Client: The target is ribosomal-protein-alanine N-acetyltransferase from Eubacteriales, possibly one domain of it.

Target sequence: MDQNSTGPEYEIRRMRAEDLPSVSALEKTCFTEPWSDATLRSILESRLDTLWVLLSPCTGTDPDSAADGRIGDASDNAPAPQIIGYLNYREIAGEGELDRVCVLPEYRGQRLGEKLLVVMLEYAKDRGVGDITLEVRAGNEPAKGLYEKYGFRTEGVRKNYYTHPTEDALIMWKHE

Starting minibinder: MTEEELDYAVEIVRGLSERAYGGKNAREVTDEMLREVLDGMGIEDEEDREELLEIMREVNEEVRREFEAQ

The two are predicted to dock like this:
């Protein structure tokens, strides 16, 4: 897979403390029951959790009408990229858990959630974690299909586990 | 221990328990797992560790009973 293509490049990196306000905003956008700022801080400080953020491409450098004079243009110091998604992965007792993943709605349809998932799976593999679990709404066919593509299988169903609306959860596992 | 530490520990154990009792091959949530959670959180004070461990055990039992009642 060529992650250094010439098209727009969405960077994925480990979350830093300065990202906390942006991730807090994503929580409120992506989830009906967002984690509190205090919970997010605890997660960031924990050795159990690993978080990655997904960054928009830098887009603040349009050439002006003098096209050939762009070198040394102040626009080379474009504003910092926007955090548009993130993933939280947790390890307990040698097992991995995918606890959160989201991408802002306006950025969906570009397989960015898949890119985050692949980063997590490579990290887990490098750490020797062979078993990874997650929960997903039973009706979320796109997410279920994505997880199945990467070797997750449904191993349990929790009736009426989710609310707003009431919905079953699938408990999915990937075993190596 | 802080309220933040308590909230985080409860969140972790509830999720851990739900996944442990909710799978096709249900398994126990052991004291060893709970101590690993405390280690990962960086809780070193023995009094805090024992207090959080007891709370985590209670959360685990609550979740287990909820699944058994179904």

Consultant: None of these binders has been made or tested, so structures and outcomes alike are predictions.

Client: What do I12->T in the binder's first helix and V37->M in its second do together?

Consultant: The design is predicted to bind worse than the start, which remains the running best. T12 still lies against target R90, as isoleucine does, and adds a hydrogen bond to it. M37 keeps valine's contacts with target L48 and I92. No contact is evidently lost, so the decline is unexplained, and neither edit can be blamed alone.

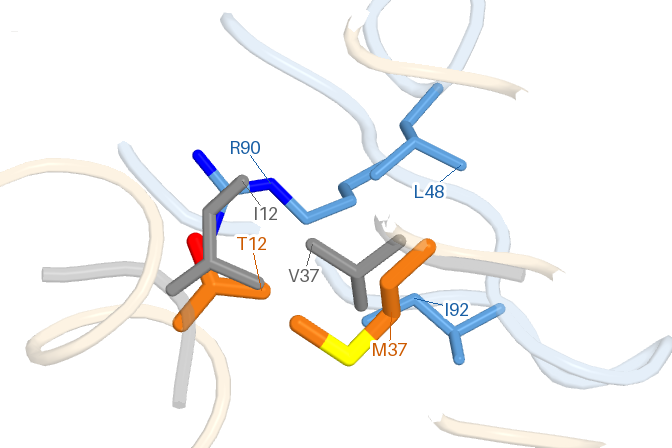
I12->T and V37->M, with old side chains gray, new ones orange, and target L48, R90 and I92 blue. Throughout, dashed lines are the polar contacts of just the one model drawn; the text goes by what most predictions agree on, which may be fewer bonds.

Client: What about E18->F in the first helix?

Consultant: Predicted binding is far weaker, and the edit is dropped. Binder E18 rests against target Y161, near the like charge of target E135. Phenylalanine would remove that repulsion, but this design cannot be placed reliably on the target, so there are no new contacts to interpret.

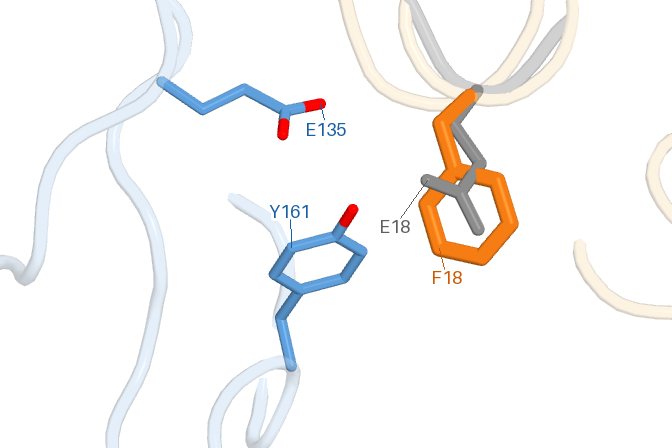
E18->F overlaid on the earlier design's pose, beside target E135 and Y161.

Client: And E36->R in the second helix?

Consultant: It is predicted to impair binding, so E36 stays. The glutamate leans on target I92 and hydrogen-bonds to the backbone of target A93. Arginine finds no lasting partner, and the binder sits differently. A long, positive side chain may suit this spot poorly.

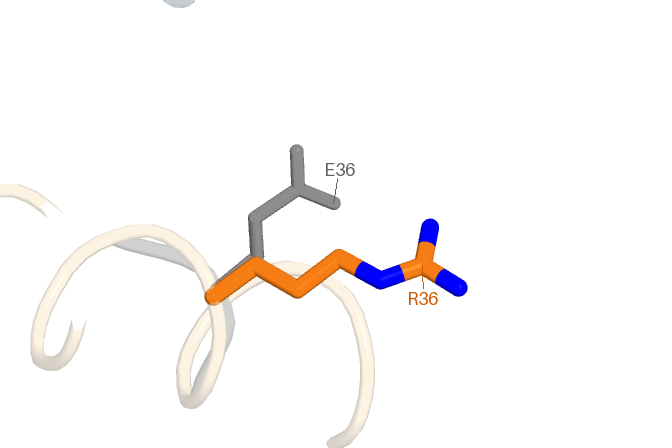
E36->R, with the old binder overlaid on the new pose and no target residue near enough to draw.

Client: How does E4->L, near the start of the first helix, fare?

Consultant: Predicted binding is about the same, and the edit is not kept. Either side chain rests on target A38, suggesting that this contact needs no charge. The backbone of the binder's loop gains hydrogen bonds to target E155 and G156, without evident benefit.

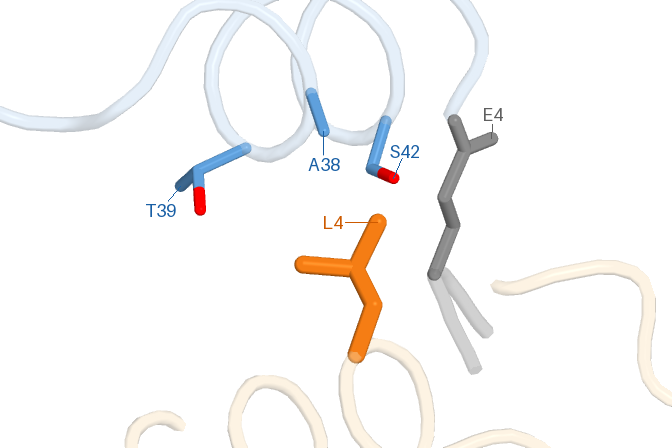
E4->L beside target A38, T39 and S42.

Client: What happens with Y8->F, one turn along?

Consultant: This design is predicted to bind far more tightly and becomes the running best. Both rings nestle against target S42, I43 and S46, but phenylalanine gives up tyrosine's hydrogen bonds to target S46 and D49. Those bonds may not repay the cost of stripping water from the hydroxyl. Binder Q70 also gains a hydrogen bond to the backbone of target V157.

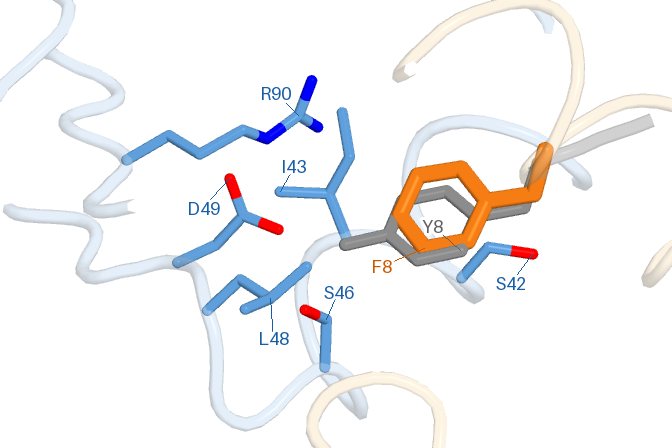
Y8->F among target S42, I43, S46, L48, D49 and R90.

Client: How about G40->M in the second helix with F67->K in the third?

Consultant: The predicted effect is strongly negative, so both are discarded. Binder G40 shares a backbone-to-backbone hydrogen bond with target R47, which methionine trades for contact with target L48. Binder F67 lies against target R158, whereas lysine only grazes target V157. Glycine may allow a close approach, and lysine may be unwelcome near arginine, but the two effects cannot be separated.

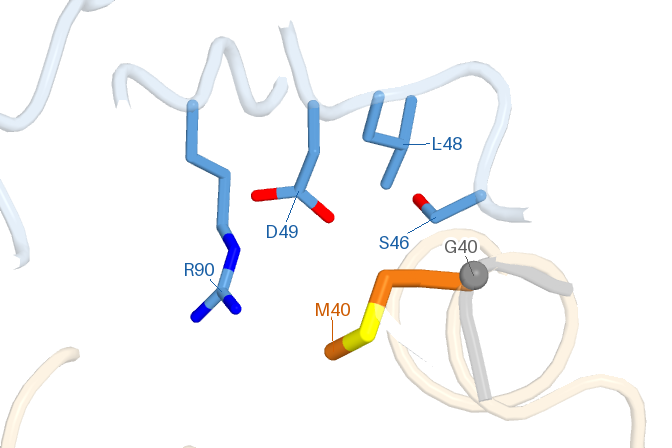
G40->M near target S46, L48, D49 and R90, with the old binder overlaid on the new pose.

Client: What comes of pairing L16->N in the first helix with E36->F?

Consultant: The pair is predicted to bind far more weakly and is not carried forward. In the running best, binder L16 and E36 both touch target I92, while the edited design has no dependable placement. Putting polar asparagine against that hydrophobic side chain is a plausible cost, though the bulky phenylalanine could also contribute.

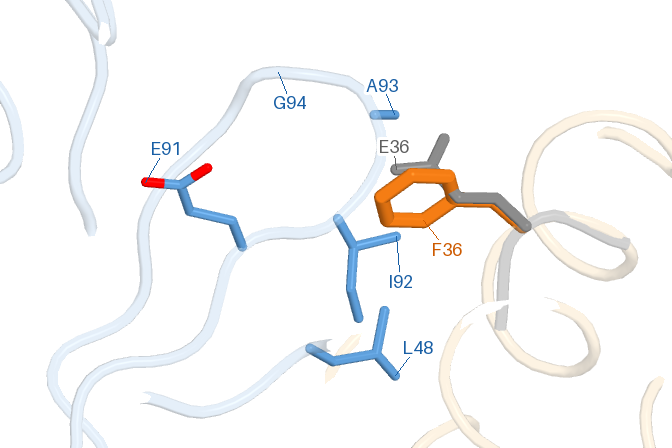
E36->F overlaid on the earlier design's pose, near target L48, E91, I92 and A93.

Client: What does R27->Y do in the loop after the first helix?

Consultant: It leaves predicted binding essentially unchanged, and R27 stays. A salt bridge to target E95 becomes a hydrogen bond. Meanwhile binder R19 loses its salt bridges to target D99 and E135, engaging target E95 and the I92 backbone instead. These exchanges may roughly cancel.

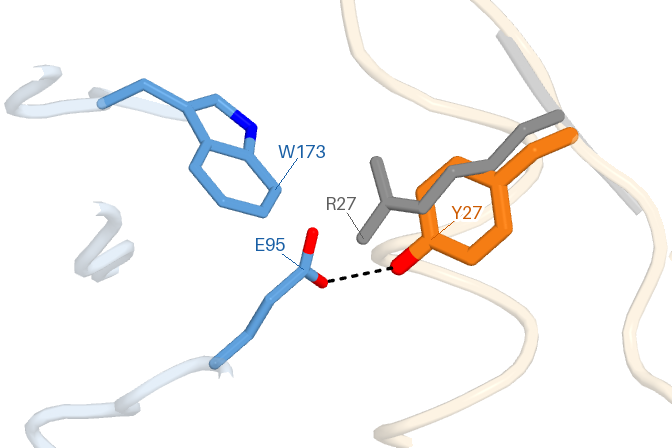
R27->Y with target E95 and W173.

Client: And E11->M, back in the first helix?

Consultant: That is predicted to improve binding, and it joins F8 in the running best. Binder E11 forms a salt bridge with target R90, whereas methionine settles against target W35 and T39. Covering that surface with a flexible, nonpolar side chain seems worth more than the charge pair. Binder Q70 also picks up a hydrogen bond to target R158.

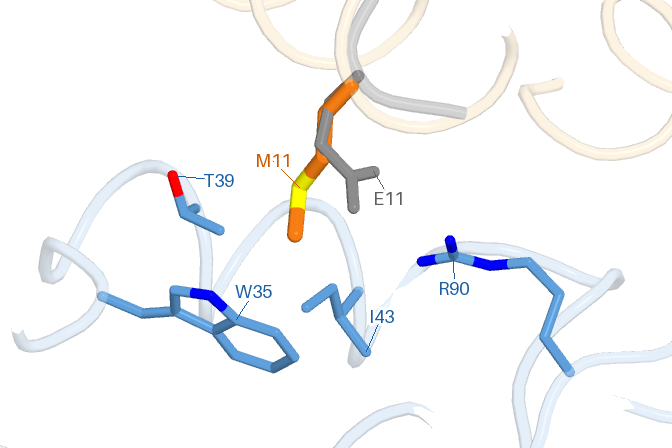
E11->M among target W35, T39, I43 and R90.

Client: What does E18->F do on this background?

Consultant: Here the predicted effect is neutral, and the edit is not adopted. Binder E18 now touches target R158 and Y161 and forms a salt bridge with the arginine. Phenylalanine loses the bridge but also reaches target E135 and I171, perhaps an even trade. The same edit is very damaging in the starting design, so its effect depends on the surrounding sequence.

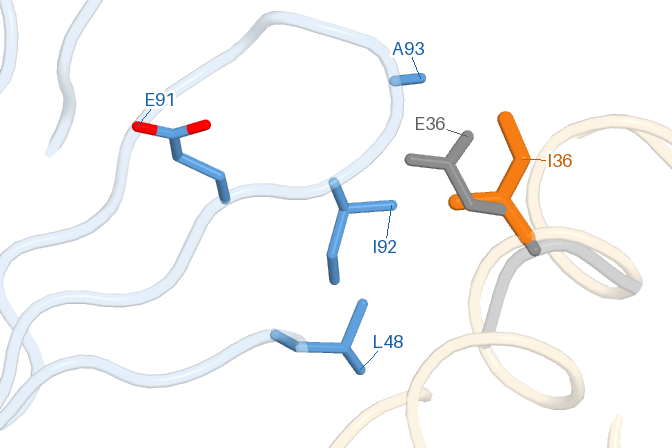
E36->I near target L48, E91, I92 and A93.

Client: To take these in their proper order, E36->I in the second helix comes just before that E18->F design. How does it compare with the same running best?

Consultant: It is predicted to bind about equally well, so both E36 and E18 remain. Isoleucine touches target A93, giving up glutamate's hydrogen bond there and its contact with target I92, while binder M33 loses touch with A93. That hydrogen bond therefore appears dispensable, as does the salt bridge surrendered in the E18->F design that follows it.

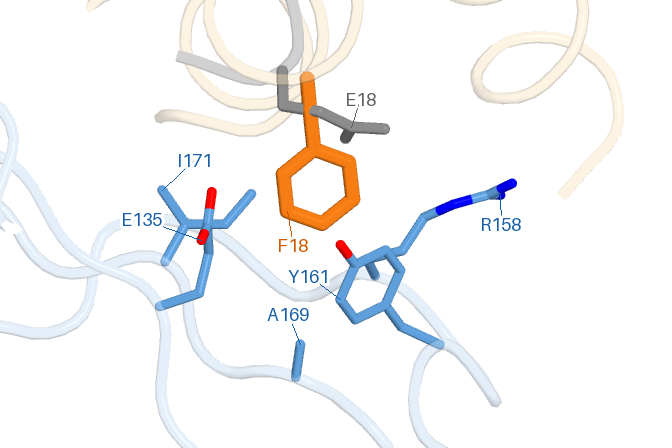
E18->F among target E135, R158, Y161 and I171.

Client: What about the first-helix neighbours R14->D and G15->R?

Consultant: Together they are predicted to bind better, giving a new running best. Binder R14 sits near the like charge of target R158, and aspartate turns that into a salt bridge. Binder G15 scarcely reaches target E135, while arginine forms salt bridges with target E97, D99 and E135 on the strands. Both edits match the local charge, which probably explains the gain, but neither can take sole credit.

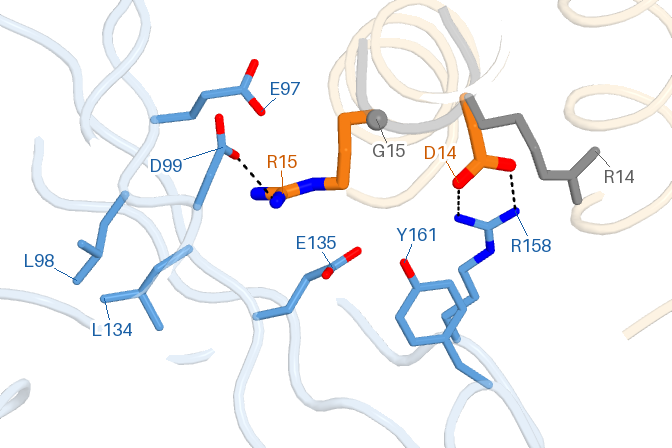
R14->D and G15->R with target E97, D99, E135 and R158.

Client: Suppose those positions then take D14->E and R15->L?

Consultant: Predicted binding is weaker, so D14 and R15 stay. Although it keeps the negative charge, E14 loses the bridge to target R158 and holds no consistent contact. L15 merely brushes the target's acidic cluster and cannot pair with its charges. The lost salt bridges are the likely cost, with each edit's share unknown.

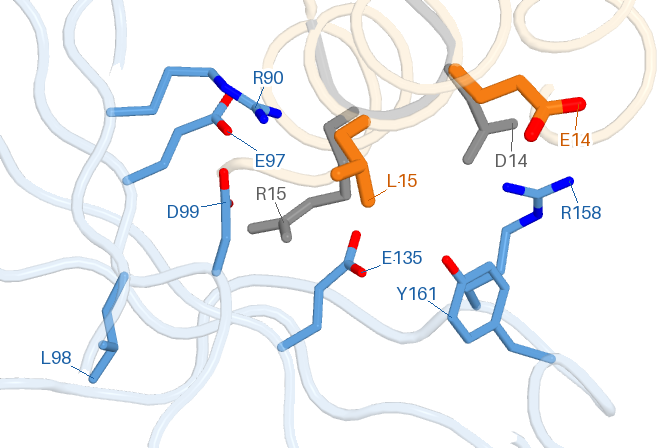
D14->E and R15->L near target R90, E97, D99, E135 and R158.

Client: How does E36->S fare alongside E66->S in the third helix?

Consultant: This design is predicted to bind much worse and is set aside. S36 only skims target L48, I92 and A93, losing glutamate's closer fit. S66 has a hydrogen bond to target R158 in place of a salt bridge, and binder D14 loses its bridge to that arginine too. Reduced contact at one site, poorer charge pairing at the other, or both may be responsible.

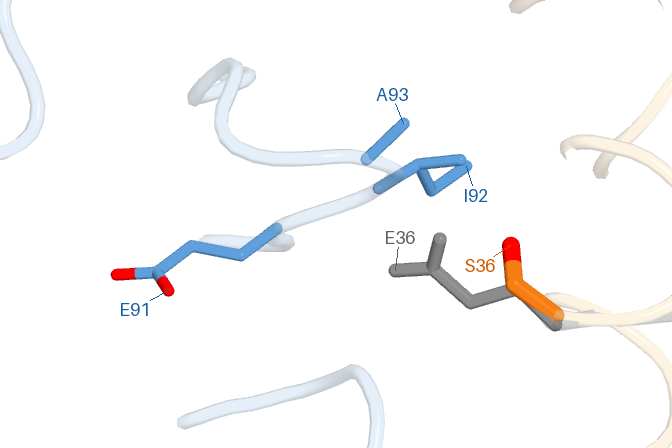
E36->S beside target E91, I92 and A93.

Client: And G22->Y, in the loop after the first helix?

Consultant: Predicted binding hardly changes, so G22 stays. Glycine makes only glancing contact, whereas tyrosine spreads over target G156, V157, R158 and I171, and its backbone hydrogen-bonds to target W173. However, binder F67 loses its hold on target R158 and I171, so one ring may simply displace another.

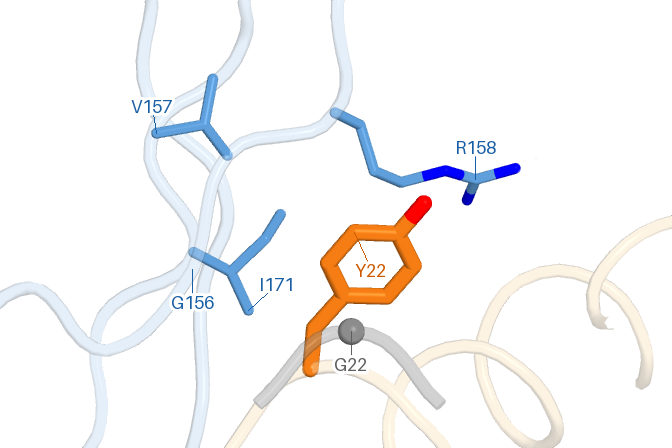
G22->Y against target G156, V157, R158 and I171.

Client: Which design comes out best overall?

Consultant: The one carrying Y8->F, E11->M, R14->D and G15->R. It is predicted to bind far better than the start, with a confidently modelled interface.

Its sequence: MTEEELDFAVMIVDRLSERAYGGKNAREVTDEMLREVLDGMGIEDEEDREELLEIMREVNEEVRREFEAQ

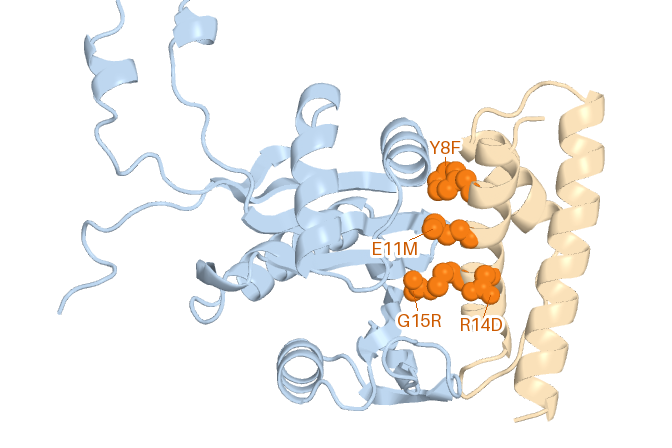
The whole final complex, with the target pale blue, the binder pale orange and side chains that differ from the start as orange spheres.

Client: So what does this target want from a binder?

Consultant: The predictions favor a first helix that is nonpolar early and charged further along. That means phenylalanine at binder position 8 against target S42, I43 and S46, and methionine at 11 against target W35 and T39. Aspartate at 14 and arginine at 15 are favored as a pair, facing target R158 and the acidic E97, D99 and E135 respectively.

Around these, the modelled interface keeps binder I12 on target R90, binder L16 and V37 on target I92, and binder R19 paired with target E95 and E97. Binder G40 meets the backbone of target R47, while binder E66 and F67 engage target R158. Binder position 36 accepts glutamate or isoleucine.

The predictions argue against tyrosine at 8 and arginine at 36, and phenylalanine at 18 is neutral at best. Judging only from paired edits, they also discourage polar replacements at 12, 16 and 67, extra bulk at 37 and 40, and giving up the salt bridges at 14, 15 and 66.